A tyrosine, set between a phenylalanine and a valine on a β-strand, is the landmark of this site on subunit F of the bacterial Na(+)-translocating NADH-quinone reductase. The binder is a 64-residue miniprotein. All structures and binding effects here are computed, and none has been measured.

Target sequence: METKSTMTREEIHDFGVQIVYEEMVKEGYEILGANPSPAVTPQIVARKNGKLCFVVVRTDVYPNKGRLADDREFFYNLEHAERNNAVCYFAGIGICNAAATDAGDEAAMGVPVRDAGFYVDFDGLKVMTTLDRAGAANGSGQPG

Starting binder: AIVRATFMGKGDDPIAILIKDYERPENISQDEVDALVEELKEEFPEWKYMPVETKRKDPWRPYN

Folding the sequences together gives this model.
């Protein structure tokens, strides 16, 4: 690897998965496996308190952060986790070039460089769930 | 911080969308976000649920 070179898209995505992995270990998750490829689901499989967890990770660069592209992607990943009796989490990661930030070079903040340092936007795991099954049996109302 | 829940699908209506924003302290924890999600499941039982976003004023933190 050459010093101070621009990171590729693949490296940025791999880094986002690494960030989530590291934070999950700090929070007491047992990591069972990781595959950073966005062509598979999920990126991380873990367990905590006897509960299997699938984590879908998406990464982008400043000023953005990773997002699920649409509701089809949301349901595809959620349904896959449910078929495996796993709780599904989403983790959106933003990566920022710290050297550029410290130098006030806003145009370069969205161009991560190895060894330049990083600022990260990560707001923890967000549970993915559906609400439609929760209320069907509620006691006093008439079903429609 | 703004916690945004985006609900999609209401009963048999797959195109219905509902967005709820909740103002919370900047240091809201994951446990508190999860507790809000559980409340939303009870309050909006006909809706499907999409990921909750938390929008913070200064979300960028040094990575070490």
């Amino acid at each position: 690897m050459e010093t101070k070179s621009t990171m590729t898209r693949e490296e940025i995505h791999d880094f986002g998965v690494q960030i989530v992995y590291e934070e999950m270990v700090k929070e007491g998750y047992e990591i069972l496996g990781a595959n950073p490829s966005p062509a598979v689901t999920p990126q991380i499989v873990a367990r905590k308190n006897g509960k299997l967890c699938f984590v879908v990770v998406r990464t982008d660069v400043y000023p953005n952060k990773g997002r699920l592209a649409d509701d089809r992607e949301f349901f595809y990943n959620l349904e896959h986790a449910e078929r495996n009796n796993a709780v599904c989490y989403f983790a959106g990661i933003g990566i920022c070039n710290a050297a550029a930030t410290d130098a006030g070079d806003e145009a370069a903040m969205g161009v991560p460089v190895r060894d330049a340092g990083f600022y990260v936007d990560f707001d923890g795991l967000k549970v993915m769930t559906t609400l439609d099954r929760a209320g069907a049996a509620n006691g006093s109302g008439q079903p429609g | 911080a703004i916690v945004r829940a985006t609900f999609m699908g209401k009963g048999d209506d797959p195109i219905a969308i509902l967005i709820k924003d909740y103002e919370r302290p900047e240091n809201i924890s994951q446990d508190e976000v999860d507790a809000l999600v559980e409340e939303l499941k009870e309050e909006f039982p006909e809706w499907k649920y999409m990921p909750v976003e938390t929008k913070r004023k200064d979300p960028w933190r040094p990575y070490n």

Each variant is made from, and compared with, the best design so far, called the reference.

## Variant 1: position 59

Binder loop residue Pro59 changes to Glu, and predicted affinity is lower. Neither the starting design nor this variant can be placed reliably on the target, so contacts offer no explanation.

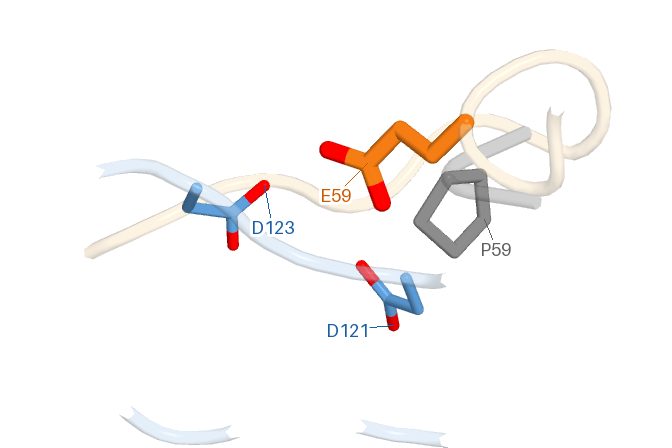
Pro59 to Glu near target Asp121 and Asp123, with the old side chain gray, the new one orange and target residues blue. These views use one predicted model apiece and draw its polar contacts as dashes; only those that persist from model to model count as bonds in the text.

## Variant 2: position 40

Leu40 to Phe, in the binder's first helix, is computed to be unfavorable. The binding geometry remains uncertain, and the starting design stays the reference.

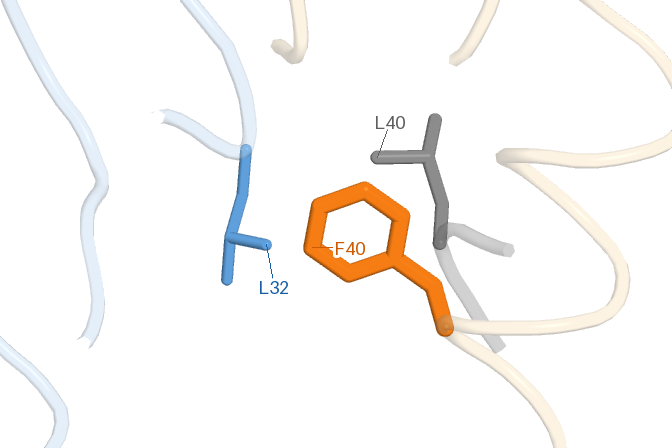
Leu40 to Phe with target Leu32, the old binder overlaid on the new pose.

## Variant 3: position 15

With Ile15 to Gly, in a binder loop, the modelled interface improves greatly. The binder now adopts a defined pose, although Gly15 makes no lasting target contact. The benefit is presumably indirect: glycine may allow a loop shape that isoleucine hinders. This variant becomes the reference.

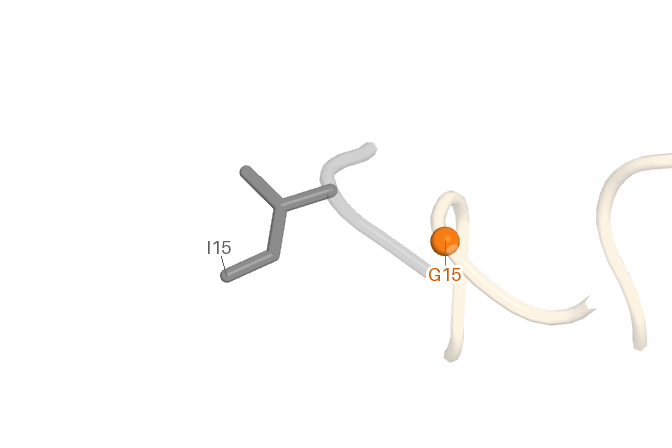
Ile15 to Gly, with no target residue near enough to draw.

## Variant 4: position 52

Val52 to Asn, in the binder's third strand, has a strongly negative predicted effect. Valine forms a backbone hydrogen bond with target Val127, whereas the variant has no reliable placement. Asparagine is a poorer strand former and may undermine that pairing.

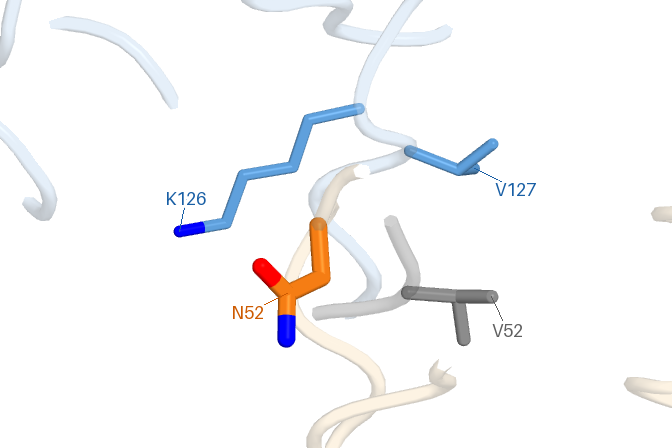
Val52 to Asn, overlaid on the earlier pose beside target Lys126 and Val127.

## Variant 5: position 49

Predicted affinity is much lower for Tyr49 to Met, in the same strand. The tyrosine lies against target Phe75, Leu78 and Thr130, but methionine finds no stable partner. The binder shifts, and its Gln30, Asp31 and Asp34 lose contact with target Leu125, Lys48 and Tyr89, respectively. The ring appears to anchor the wider pose.

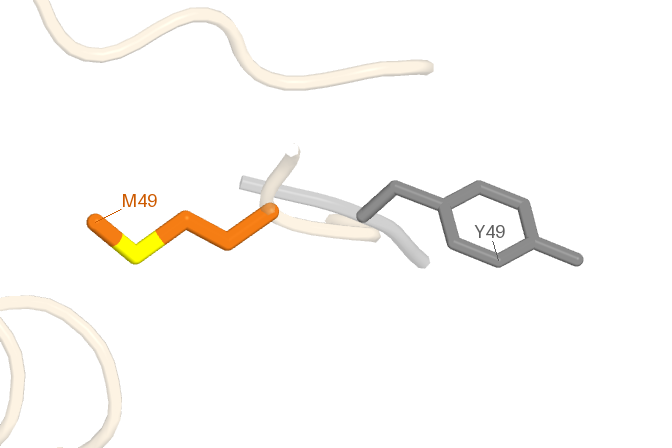
Tyr49 to Met, with the old binder overlaid on the new pose and no target residue within drawing range.

## Variant 6: positions 53 and 63

Glu53 to Asp in the third strand accompanies Tyr63 to His in the fourth, and the modelled interface deteriorates sharply. In the reference, Glu53 touches target Lys126. Tyr63 nestles against target Phe15, Ile19, Phe118 and Val120, hydrogen-bonds to Gln18 and Glu22, and pairs with the Phe118 backbone. The variant has no dependable pose. Histidine may be too small and polar for this role, but neither mutation is tested alone.

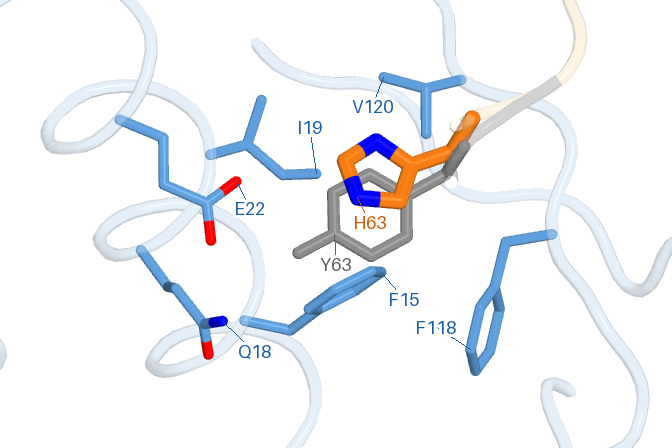
Tyr63 to His among target Phe15, Gln18, Ile19, Glu22, Phe118 and Val120.

## Variant 7: positions 34 and 48

Together, the binder mutations Asp34 to Phe (first helix) and Lys48 to Tyr (third strand) are computed to be highly unfavorable. Beforehand, Asp34 hydrogen-bonds to target Tyr89, and binder Lys48 pairs its backbone with target Leu131. Afterwards the placement is uncertain. Phenylalanine cannot accept aspartate's hydrogen bond, which could matter, though either change may be responsible.

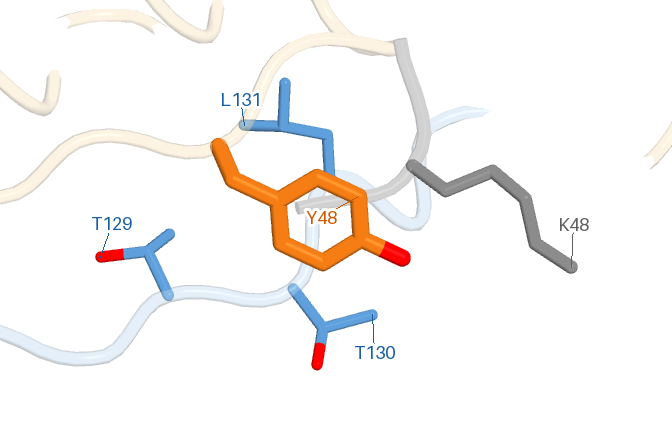
Binder Lys48 to Tyr, overlaid on the earlier pose beside target Thr129, Thr130 and Leu131.

## Variant 8: positions 47 and 49

Trp47 to Tyr, in a binder loop, combined with Tyr49 to Arg gives much lower predicted affinity. Trp47 only grazes target Leu131, while Tyr49 occupies the patch around target Phe75 and Leu78. The variant lacks a clear pose, and putting a charge at that nonpolar patch seems the likelier cause.

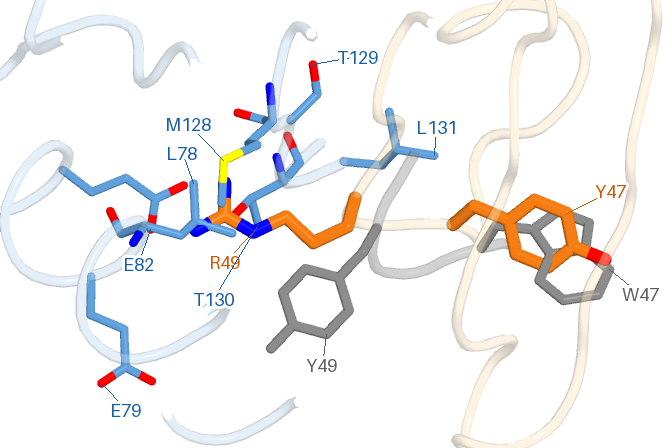
Tyr49 to Arg and Trp47 to Tyr, overlaid on the earlier pose with target Leu78, Glu79, Glu82 and Met128 through Leu131.

## Variant 9: position 59

The predicted effect of Pro59 to Lys is strongly negative. The binder loop trades proline's contact with target Asp121 for a salt bridge to target Asp123. That exchange does not explain the loss, but it shows that a new charge pair guarantees no gain.

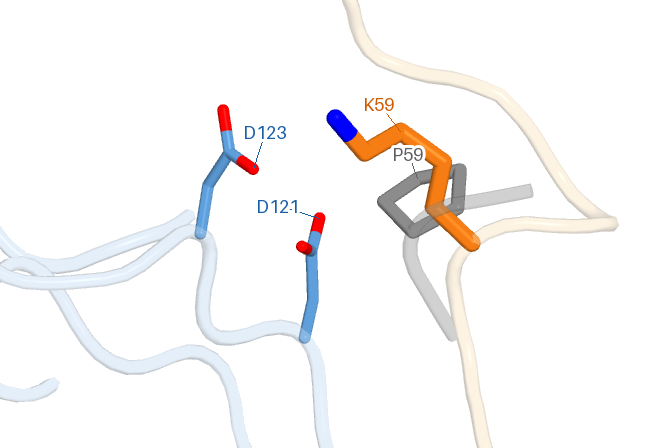
Pro59 to Lys beside target Asp121 and Asp123.

## Variant 10: position 49

With Tyr49 to Arg alone, the modelled interface deteriorates severely. The ring's contacts with target Phe75, Leu78 and Thr130 give way to an unresolved pose, so the damage needs no change at binder Trp47. Since methionine also fares badly, aromatic shape probably matters beyond simply avoiding charge.

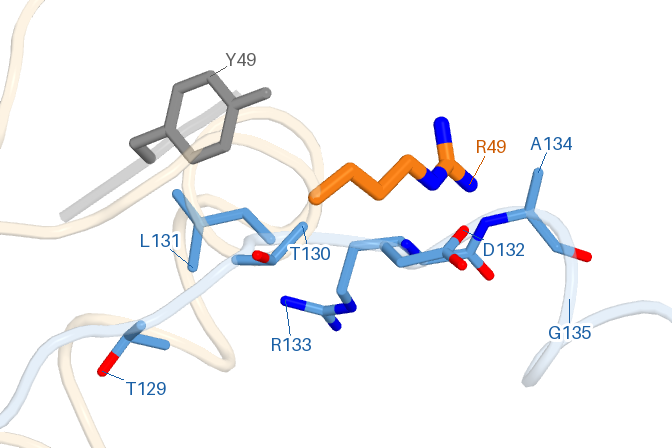
Tyr49 to Arg, overlaid on the earlier pose along target Thr129 through Gly135.

## Variant 11: positions 59 and 61

Pairing Pro59 to Lys with Arg61 to Lys, in the binder's fourth strand, is computed to be very unfavorable. In the reference, Pro59 meets target Asp121 and Arg61 shares a backbone hydrogen bond with target Val120. The variant cannot be positioned with confidence. Pro59 to Lys is already costly alone, leaving the second mutation's effect unknown.

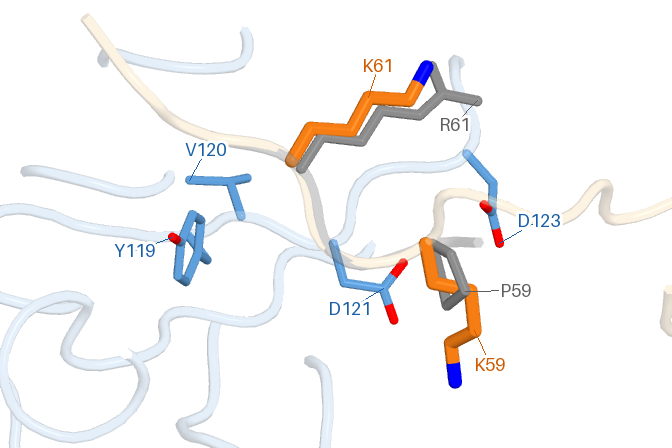
Pro59 to Lys and Arg61 to Lys with target Tyr119, Val120, Asp121 and Asp123.

## Variant 12: positions 51 and 58

Pro51 to Glu in the third strand accompanies Asp58 to Asn in a loop, and predicted affinity is much higher. Proline rests on target Phe74, whereas glutamate forms a salt bridge with target Lys126, and binder Tyr49 now reaches Phe74. Position 58 has no persistent contact before or after. Charge pairing and a more regular strand are plausible explanations, but the mutations' contributions cannot be separated. Both join Gly15 in the new reference.

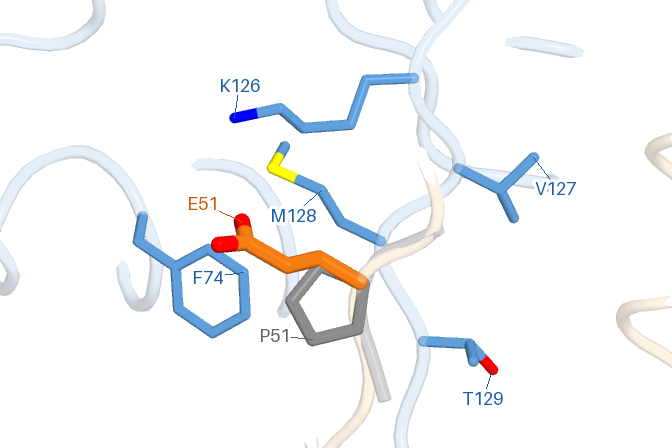
Pro51 to Glu with target Phe74 and Lys126 through Thr129.

## Variant 13: positions 51 and 60

Glu51 to Arg plus the loop mutation Trp60 to Pro has a negative predicted effect. Arginine gives up the bridge to target Lys126 and leans on Phe74. Tryptophan spans target Tyr62, Gly94, Ile95, Cys96, Tyr119, Val120 and Asp121, of which proline keeps only Tyr119 and Asp121. Binder Arg56 also loses its bridge to target Asp123, and binder Pro59 its contact with Asp121. Either mutation could account for the decline.

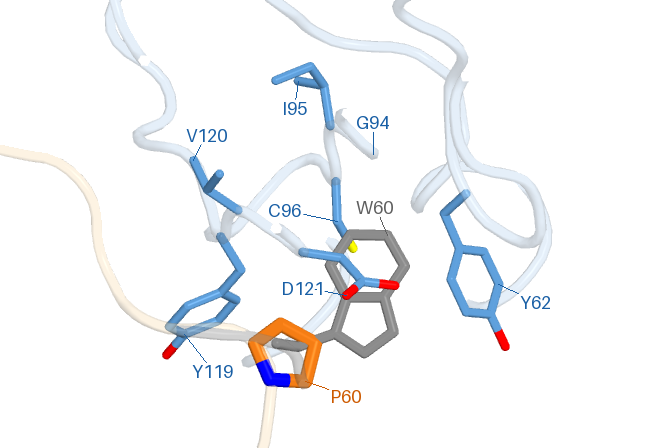
Trp60 to Pro with target Tyr62, Gly94 through Cys96 and Tyr119 through Asp121.

## Variant 14: position 7

Phe7 to Glu, in the binder's first strand, lowers predicted affinity. The ring sits against target Leu131, while glutamate holds no contact, probably because a charge suits leucine poorly. Binder Trp47 settles onto Leu131, but binder Tyr49 loses target Phe74.

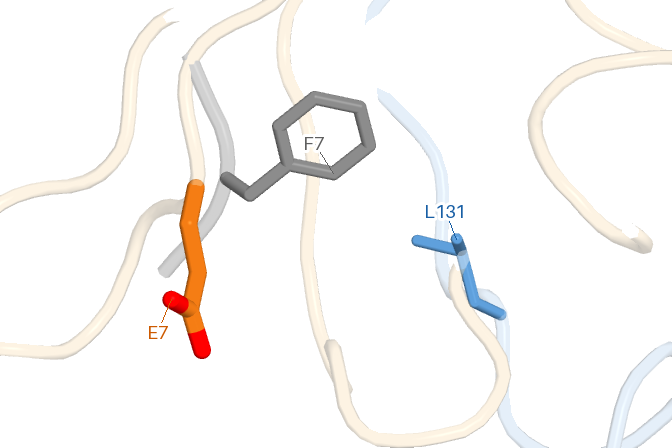
Phe7 to Glu beside target Leu131.

## Variant 15: positions 59 and 60

The loop mutations Pro59 to Arg and Trp60 to Tyr leave predicted affinity about the same, and the reference stands. Arginine keeps the contact with target Asp121 and adds a salt bridge to it. Tyrosine retains tryptophan's partners except target Gly94 and Ile95, while binder Arg56 loses its bridge to target Asp123. Gains and losses may cancel.

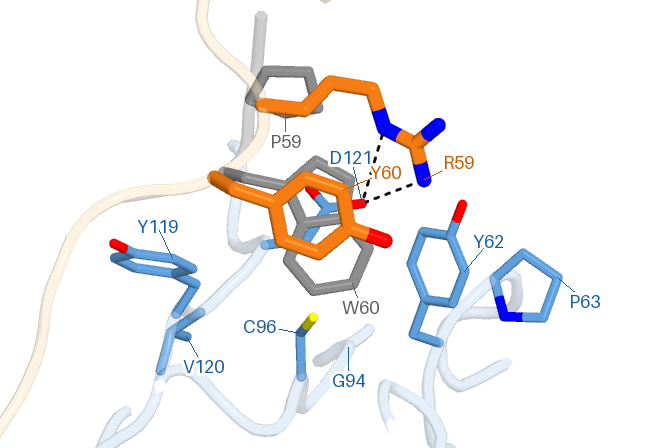
Trp60 to Tyr and Pro59 to Arg with target Tyr62, Pro63, Gly94, Cys96 and Tyr119 through Asp121.

## Variant 16: positions 8 and 60

Met8 to Leu, in the first strand, together with Trp60 to Leu is computed to be roughly neutral. Binder position 8 moves from target Phe74 to a glancing contact with Phe75. Leu60 still meets target Tyr62, Tyr119 and Asp121, suggesting that tryptophan's full reach is dispensable. Neither mutation is kept.

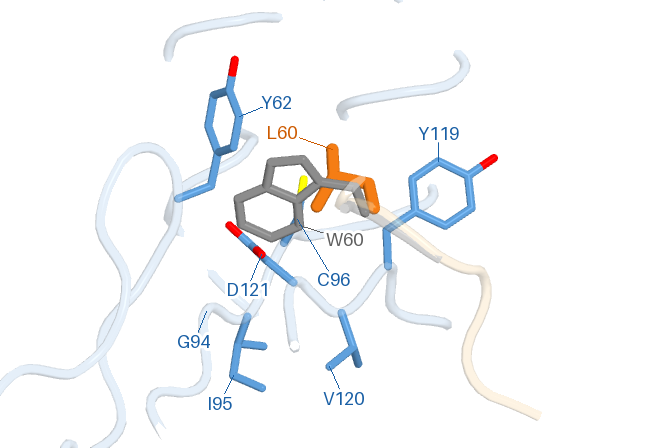
Trp60 to Leu with target Tyr62, Gly94 through Cys96 and Tyr119 through Asp121.

## Variant 17: position 48

Binder Lys48 to Ile has little predicted effect. The backbone hydrogen bond to target Leu131 survives, as is reasonable for a strand-friendly residue, and an added contact with target Arg133 brings no clear benefit. The reference is unchanged.

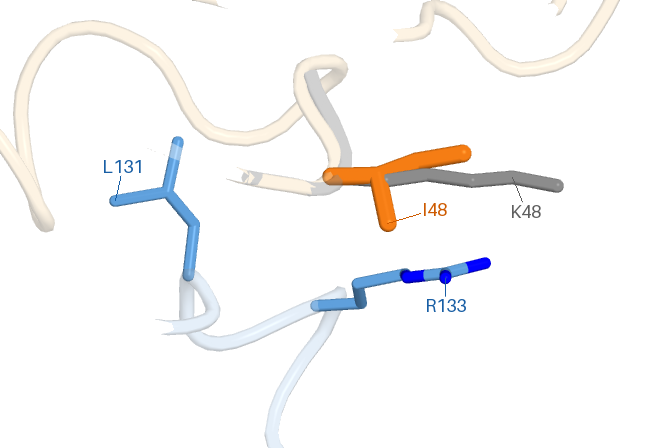
Binder Lys48 to Ile beside target Leu131 and Arg133.

## What the target wants

The best design is variant 12, which carries Ile15 to Gly, Pro51 to Glu and Asp58 to Asn. Its predicted affinity is far higher than the starting design's, and its interface is modelled with confidence.

Final binder: AIVRATFMGKGDDPGAILIKDYERPENISQDEVDALVEELKEEFPEWKYMEVETKRKNPWRPYN

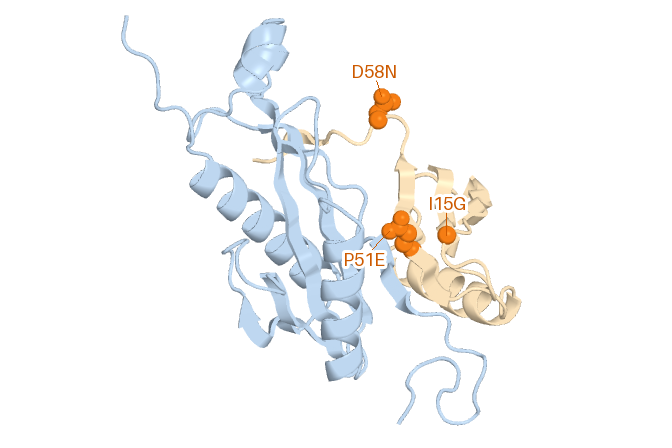
The final complex, with the target pale blue, the binder pale orange and side chains that differ from the start as orange spheres.

The predictions favor a binder that pairs backbones with two target strands. Binder residues 48, 50 and 52 bond to target Leu131, Thr129 and Val127, and binder residues 61 and 63 to target Val120 and Phe118.

Among side chains, the clearest preference is for aromatic Tyr49 against target Phe74, Phe75 and Leu78. The predictions also favor nonpolar Phe7 against target Leu131, strand-forming Val52, and Gly15 away from the interface. Acidic Glu51 facing target Lys126, Tyr63 beside target Phe15 and Glu22, and Asp34 bonding to target Tyr89 look worth keeping, though their evidence comes from paired mutations. Binder position 48 tolerates isoleucine, and position 60 accepts tyrosine or leucine in the combinations tried.

In the binder, the predictions argue against methionine or arginine at 49, asparagine at 52, glutamate at 7 and lysine at 59. They favor preserving strand pairing and nonpolar contacts before adding charge pairs.